Substitutions in a minibinder against a HIT domain-containing protein

The starting design is an 87-residue minibinder that lays its first and third helices against a mostly helical surface of its target, a HIT domain-containing protein from Hyphomicrobiales. All structures and outcomes here come from computation, and none from measurement.

Target sequence: MFTLDPRLQADSTEVCTLDNVQVRLMNDARYWWLVLVPEVKDAVEWHHLEPDMQHRLFDLAAHSAGIVEELAAADKMNIAALGNMVRQLHVHVIARHEGDAAWPGPVWGVGESLDYEVPIRATRTQSLQALLQVR

Starting design: MKKSKKQKKEVKVLEEYKQEVKNLIKALRKANEKLGDPEYDKKLDELGKKFEKVFKEAVYDDGLTDEEFEKKADELFDIHMKIIHLQ

In silico complex, binder last:
């Protein structure tokens, strides 16, 4: 049975699940920052997934990036799978703007996370829900 | 009257809302482009204009009580939700 890593659960808010991949919004208001978590027991690496799941994860990452790019009016998108601290496989999809907190570097380890105001997190998650389900 | 400390903090949130509503409307138009529904586009434009009107009332009227300001902020949230769920 798949169980979401407690750190991913604590650090993010659920948006939706598409094709057995959880889409979650990271709890850092500085960025439109998604993590995609394939609901596969003990998945650690992308290349360990069955081939069709590998492709579905890739397709969803690209789809999500297009949606987030529009919603955030992003200057660039970053897509990455880094798992040295949280080993459960998760794929980051992050909208970037010139001059954002970490620009031009990656977002990891830069500054302090900013808590969402409740209405902002609600509108972002519901906007993502509405747009991600249009395929 | 002058905006309260609470209202000044919330104005920053409302300005973020305004930008996100603009982006959301653009994304929704693009996502629904193949449907070619002119009534959807018209309703979306009307909600966008209503949002802008209420936004200006909330942000530029320094005479609002905290209760009146909060009702405007609630209205903006409600319009935002209507945009998200427009059919």
């Amino acid at each position: 049975m798949f169980t979401l890593d407690p750190r991913l659960q604590a650090d993010s808010t659920e948006v939706c699940t598409l094709d057995n991949v959880q889409v979650r919004l990271m709890n850092d208001a500085r960025y439109w920052w998604l993590v995609l978590v394939p609901e596969v027991k003990d998945a650690v690496e992308w290349h360990h997934l069955e081939p069709d799941m590998q492709h579905r994860l890739f397709d969803l990452a690209a789809h999500s990036a297009g949606i987030v790019e529009e919603l955030a009016a992003a200057d660039k998108m970053n897509i990455a799978a880094l798992g040295n601290m949280v080993r459960q496989l998760h794929v980051h999809v992050i909208a970037r703007h010139e001059g954002d907190a970490a620009w031009p570097g990656p977002v990891w380890g830069v500054g302090e996370s900013l808590d969402y105001e409740v209405p902002i997190r609600a509108t972002r998650t519901q906007s993502l829900q509405a747009l991600l389900q249009v395929r | 009257m002058k905006k309260s400390k609470k209202q000044k903090k919330e104005v920053k949130v409302l300005e973020e809302y305004k930008q996100e509503v603009k982006n959301l409307i653009k994304a929704l138009r693009k996502a629904n482009e193949k449907l070619g529904d002119p009534e959807y586009d018209k309703k979306l434009d009307e909600l966008g204009k209503k949002f802008e009107k209420v936004f200006k009332e909330a942000v530029y009227d320094d005479g609002l009580t905290d209760e009146e300001f909060e009702k405007k902020a609630d209205e903006l949230f409600d319009i935002h939700m209507k945009i998200i769920h427009l059919q």

Along binder helix 1, V13 and Y17 touch target I120, N23 and L24 meet target L71, and A27 and L28 rest on target L131. Binder E16 and E20 form salt bridges with target R124, as binder K30 does with target E70. From helix 3, F77, H80, M81, I84 and H85 cover the target helix between P119 and S127.

The first trial makes the substitution L28Y in helix 1, where the leucine lies against target L131. The variant scores about level with the starting design, which is retained. Tyrosine also touches L131, while binder Y17 loses contact with target T123. The larger side chain seems to fit without adding anything.

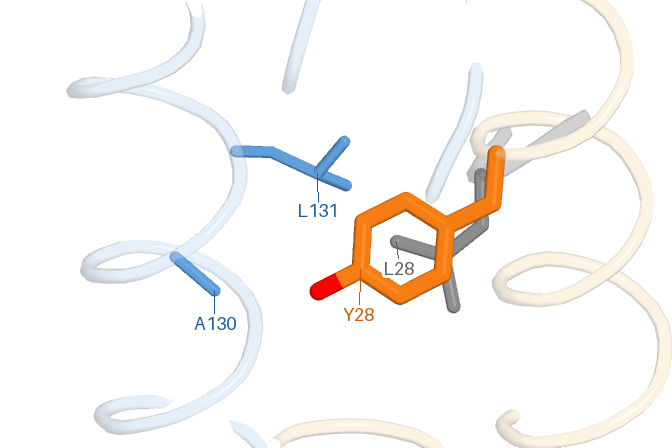
L28Y beside target A130 and L131, with the old side chain in gray, the new one in orange and target residues in blue. These views use one predicted model apiece and draw its polar contacts as dashes; the description keeps to bonds found in a majority of the models.

Next, N23Y replaces a helix 1 asparagine that touches target L71 and hydrogen-bonds to its backbone. The modelled interface improves, and this becomes the best design so far. Tyrosine gives up the hydrogen bond but lies against target L71 and A73, while binder Y17 leaves target T123. Wider nonpolar contact may help, or asparagine may simply suit this site poorly.

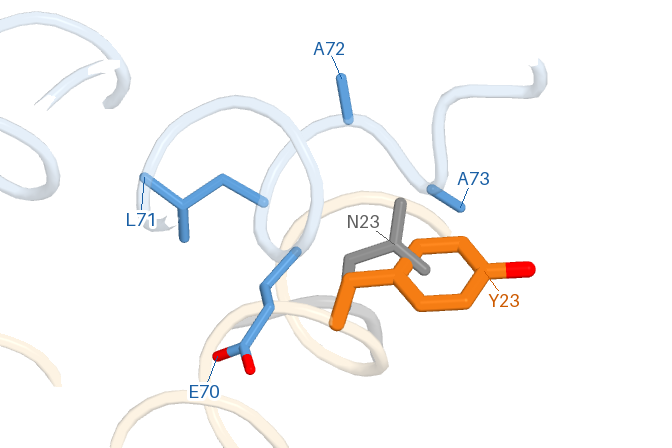
N23Y with target E70, L71, A72 and A73.

E20W puts tryptophan in place of a helix 1 glutamate that touches target W32 and pairs with target R124. The variant scores far below the best design so far and is set aside. It cannot be placed reliably on the target. A bulky, neutral ring cannot keep the salt bridge and may also crowd the site.

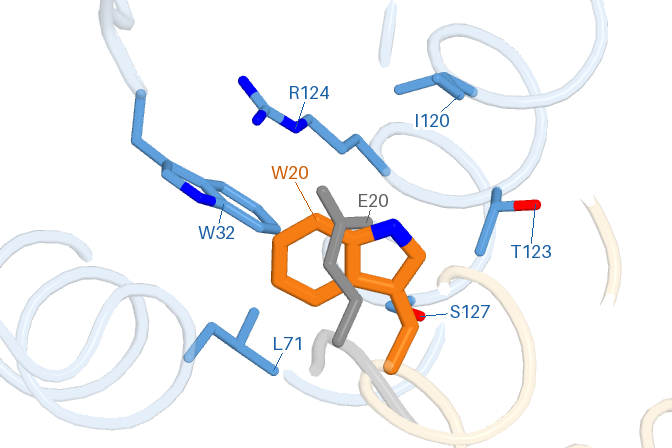
E20W among target W32, L71, I120, T123, R124 and S127.

One turn earlier, binder Y17 rests on target P119 and I120. The substitution Y17Q is predicted to improve binding and is carried forward with N23Y. Glutamine touches only I120, and binder M81 loses contact with target A122. These losses do not explain the gain, although removing a large ring might let the helices settle more comfortably.

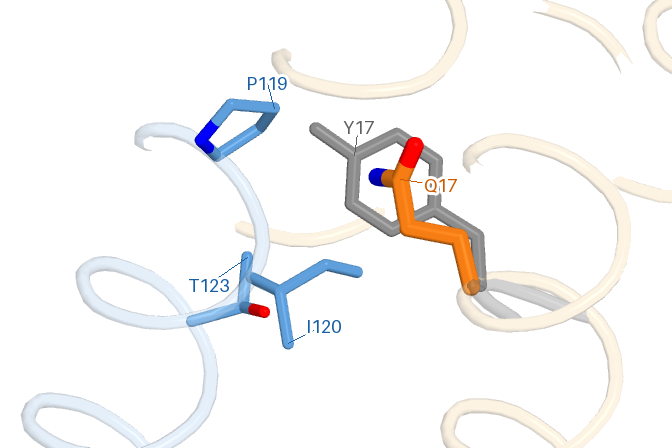
Y17Q near target P119, I120 and T123.

L28F returns to the binder leucine that meets target L131. The modelled interface deteriorates sharply, so leucine stays. Phenylalanine reaches target A130, L131 and V134, but contacts shift along helix 1. Binder Q19 gains target E70 and A73, and binder E20 trades packing against target R124 for L71. Binder V13 and E16 lose their hold on target E117 and I120, respectively. The ring may displace the helix, yet size alone is an incomplete explanation, since tyrosine is tolerated here in the starting design.

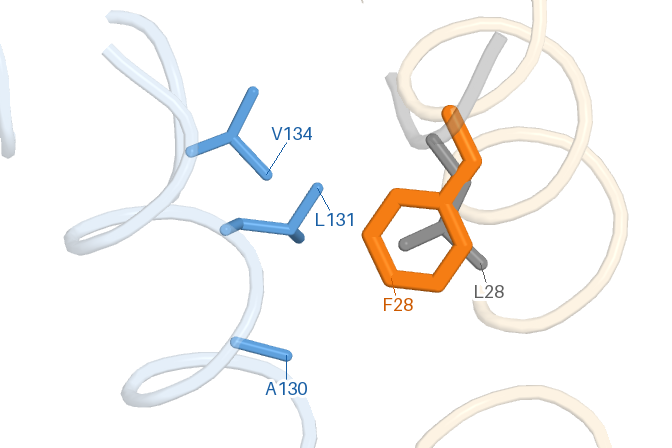
L28F with target A130, L131 and V134, the old binder overlaid on the new pose.

In helix 3, F77N replaces a ring that spans target P119, A122 and T123. This variant is predicted to bind far worse and is dropped. Asparagine only grazes P119 and T123. Binder M81 picks up target A122 and T123, while binder E16 loses target I120. A small polar amide probably cannot cover the nonpolar surface that phenylalanine does.

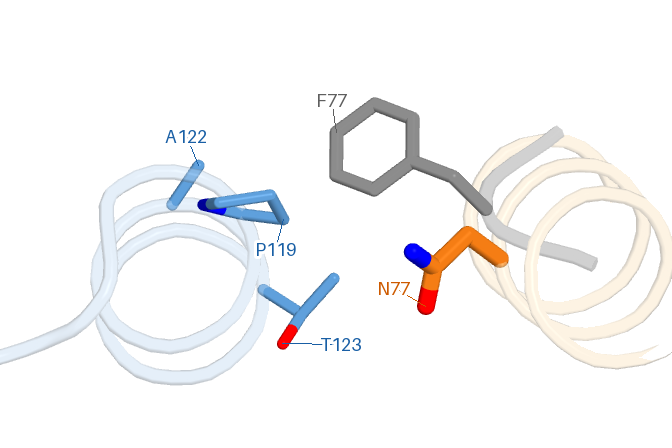
F77N facing target P119, A122 and T123.

M81L changes the helix 3 methionine that leans on target Q126. Predicted binding is essentially unchanged, and methionine is kept. Leucine makes only glancing contact with target T123 and Q126, which suggests that close packing here contributes little.

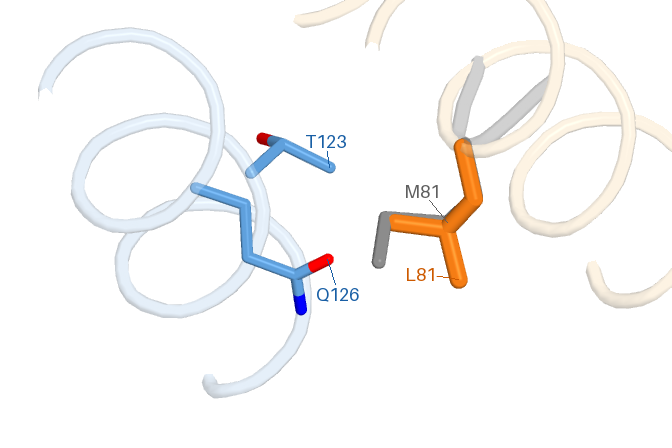
M81L beside target T123 and Q126.

E20D shortens the binder glutamate that lies against target W32 and R124 and forms a salt bridge with the arginine. It scores above the best design so far and joins N23Y and Y17Q. Aspartate keeps the salt bridge while shedding the packing contacts. Taken with the tryptophan result, this suggests that a compact negative charge matters more here than surface coverage.

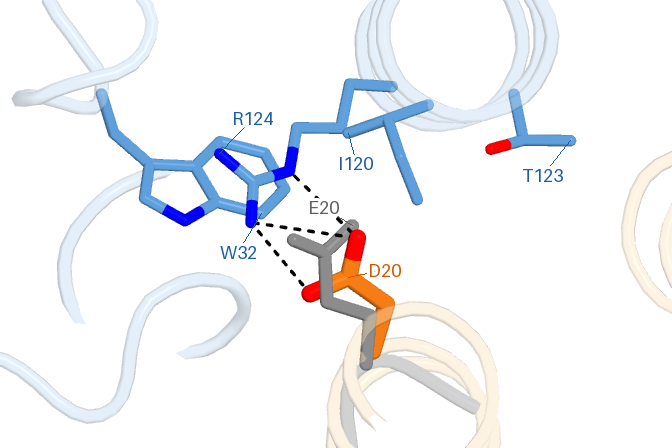
E20D with target W32, I120, T123 and R124.

A27R places arginine where a helix 1 alanine touches target L131. The substitution is predicted to impair binding severely and is discarded. No dependable bound arrangement emerges. A long, charged side chain is probably hard to accommodate where a methyl group sits close to a leucine.

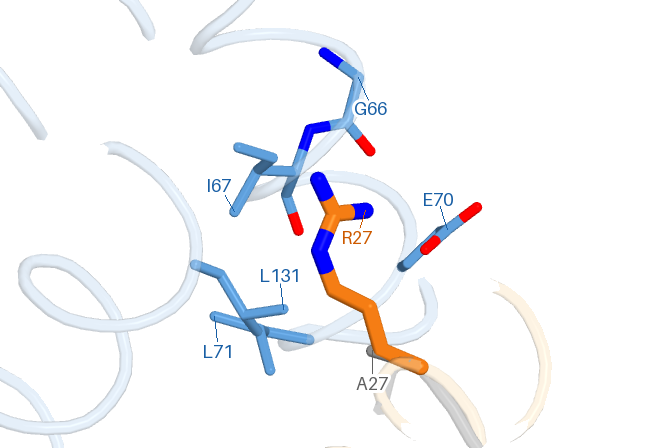
A27R overlaid on the earlier design's pose, near target G66, I67, E70, L71 and L131.

F77E exchanges the binder ring over target P119, A122 and T123 for glutamate. The modelled interface deteriorates, and phenylalanine remains. Glutamate just brushes P119, binder M81 gains target T123, and binder Q17 loses target I120. As with asparagine, the likely cost is lost nonpolar coverage, though the penalty is smaller.

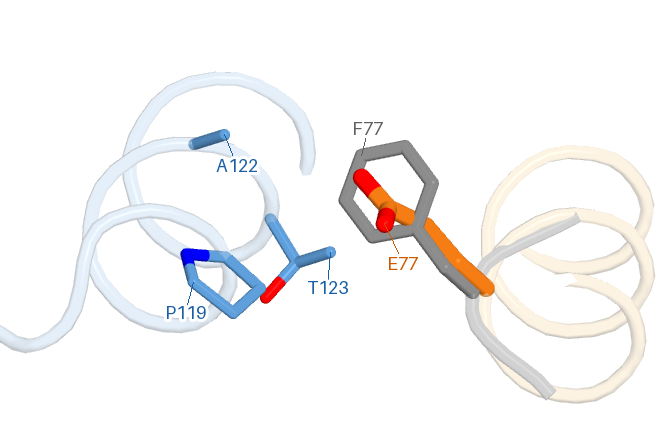
F77E facing target P119, A122 and T123.

Binder H80, in helix 3, sits against target T123. With H80N the design scores about the same, so histidine is retained. Asparagine keeps the T123 contact, although binder Q17 slips away from target I120. The histidine ring appears dispensable when another compact polar group takes its place.

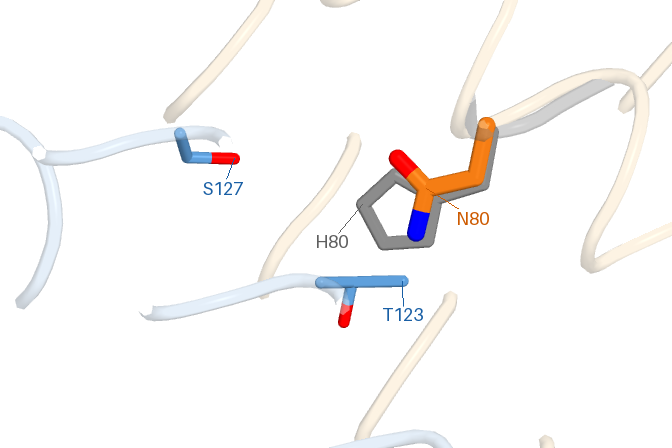
H80N near target T123 and S127.

Y23S replaces the binder tyrosine lying across target L71 and A73. The modelled interface holds steady, and tyrosine stays. Serine touches only L71, and binder Q17, A27 and K30 lose packing against target I120, L131 and E70, respectively. Because so small a residue does about as well, the earlier gain from N23Y cannot be credited simply to the ring reaching A73.

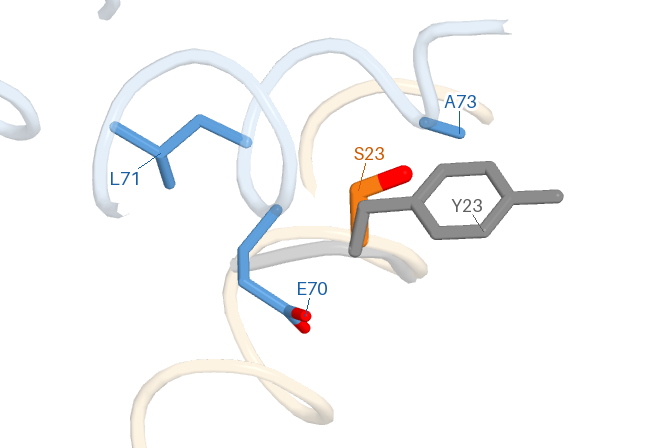
Y23S with target E70, L71 and A73.

K30R alters the helix 1 lysine that rests against target E70 and pairs with its charge. There is no appreciable change in predicted binding, and lysine is kept. Arginine preserves the salt bridge without the packing, while binder A27 comes into contact with E70. Either positive side chain seems adequate.

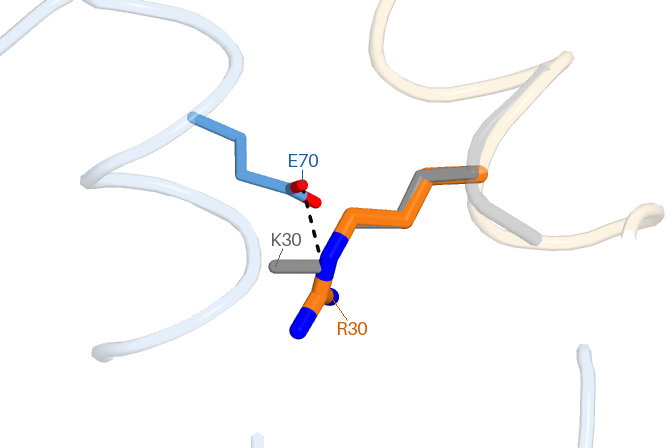
K30R opposite target E70.

H80R puts arginine in place of the binder histidine on target T123. The result scores far below the best design so far and is not kept. Its position on the target is too uncertain to assign contacts. Since asparagine is tolerated, the likely difficulty is arginine's length or charge.

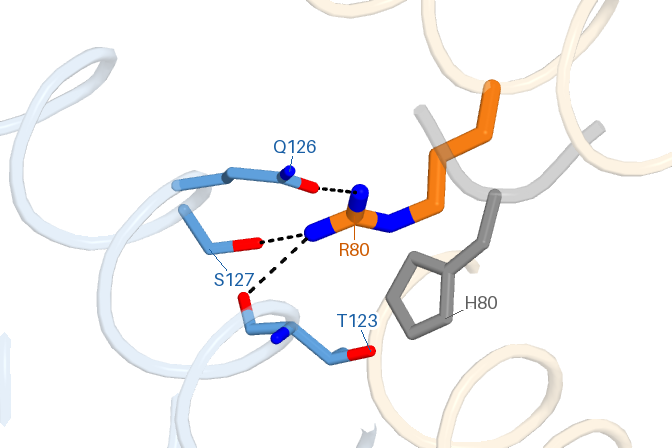
H80R near target T123, Q126 and S127.

E16D shortens a helix 1 glutamate that touches target I120 and forms a salt bridge with target R124. The variant is predicted to bind about equally well, leaving glutamate in place. Aspartate loses the salt bridge and scarcely reaches I120. Binder D20 still pairs with R124, which may make another acidic partner unnecessary.

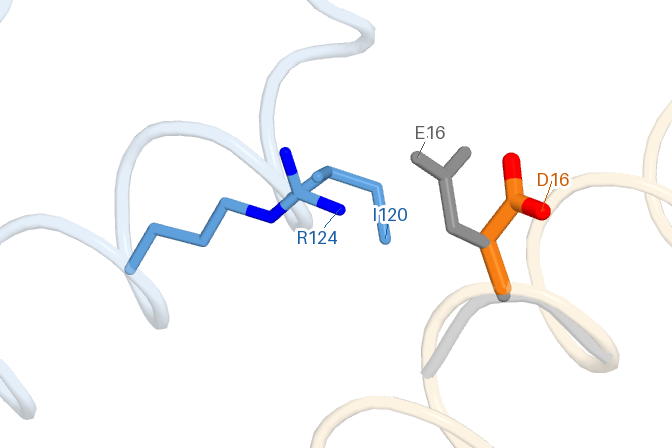
E16D beside target I120 and R124.

I84D introduces aspartate where a helix 3 isoleucine nestles among target T123, Q126 and S127. The modelled interface deteriorates greatly, and the substitution is rejected. The model finds no convincing placement for the binder. Although these target residues are polar, isoleucine probably fits against their carbon atoms, where burying a charge would be costly.

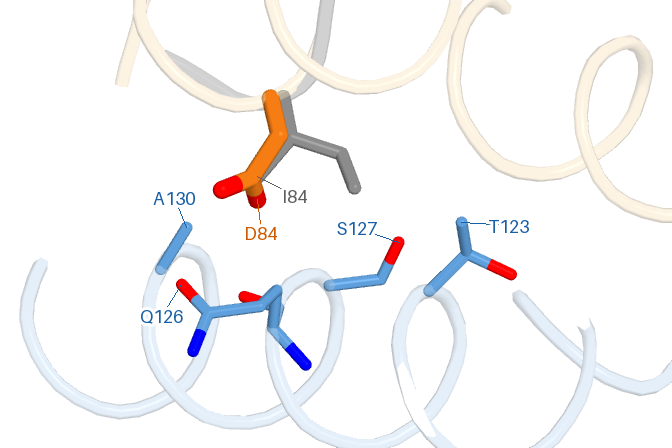
I84D overlaid on the earlier design's pose, with target T123, Q126, S127 and A130.

V13T changes the helix 1 valine that meets target E117 and I120. The two versions score much alike, and valine stays. Threonine has a similar branched shape and keeps both contacts, so the site appears to accept a hydroxyl in place of a methyl group.

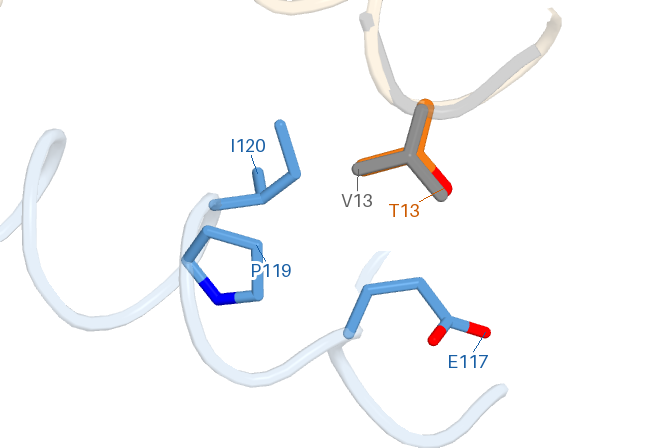
V13T near target E117, P119 and I120.

I84H swaps the binder isoleucine against target T123, Q126 and S127 for histidine. This is predicted to impair binding heavily, so isoleucine remains. No trustworthy contacts can be read from the model. Histidine is usually neutral, so charge alone is unlikely to explain both results at this position; the site probably favors isoleucine's nonpolar, branched shape.

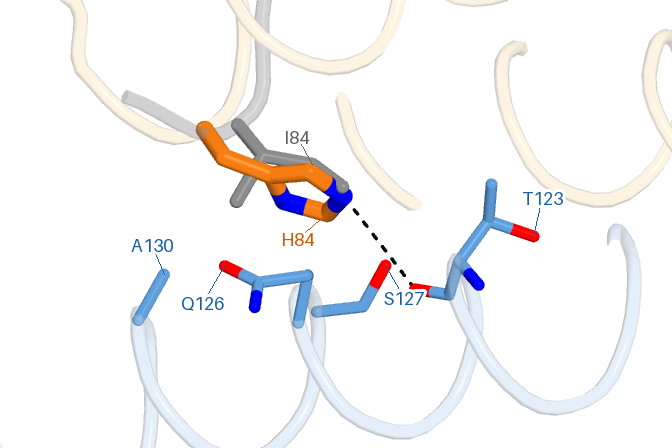
I84H with target T123, Q126, S127 and A130.

M81Y places an aromatic ring where the binder methionine touches target Q126. Predicted binding hardly moves, and methionine is retained. Tyrosine contacts target T123 and Q126, and binder D20 gains packing against target R124, but binder Q17 and F77 lose target I120 and A122, respectively. Together with the leucine result, this points to a permissive position.

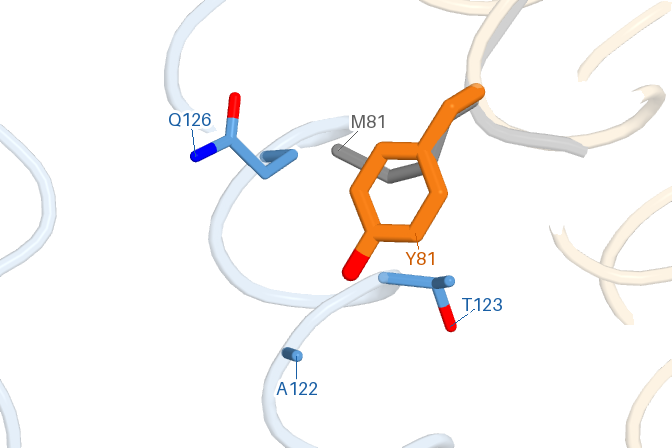
M81Y beside target A122, T123 and Q126.

The best design overall carries Y17Q, E20D and N23Y. It scores far above the starting design, and its interface is predicted with confidence.

Final design: MKKSKKQKKEVKVLEEQKQDVKYLIKALRKANEKLGDPEYDKKLDELGKKFEKVFKEAVYDDGLTDEEFEKKADELFDIHMKIIHLQ

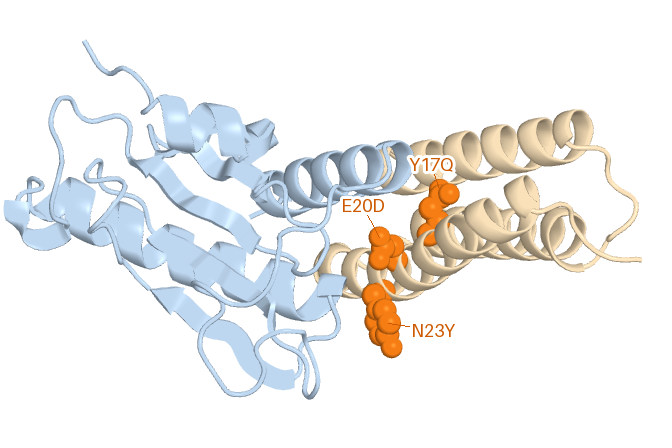
The whole final complex, with the target in pale blue, the binder in pale orange and the side chains that differ from the start as orange spheres.

Against this target, the predictions favor nonpolar support from binder helix 3, with F77 covering target P119, A122 and T123, and I84 fitting against target T123, Q126 and S127. On helix 1 they favor a short acid at position 20 to pair with target R124, and alanine at 27 and leucine at 28 beside target L131. Glutamine is preferred to tyrosine at binder position 17. At position 23, next to target L71, tyrosine is preferred to asparagine, with serine doing about as well as tyrosine.

Binder positions 13, 16, 30 and 81 accept the alternatives tried, and position 80 accepts a compact polar residue. The predictions argue against polar or charged replacements at 77 and 84, arginine at 27 or 80, tryptophan at 20 and phenylalanine at 28.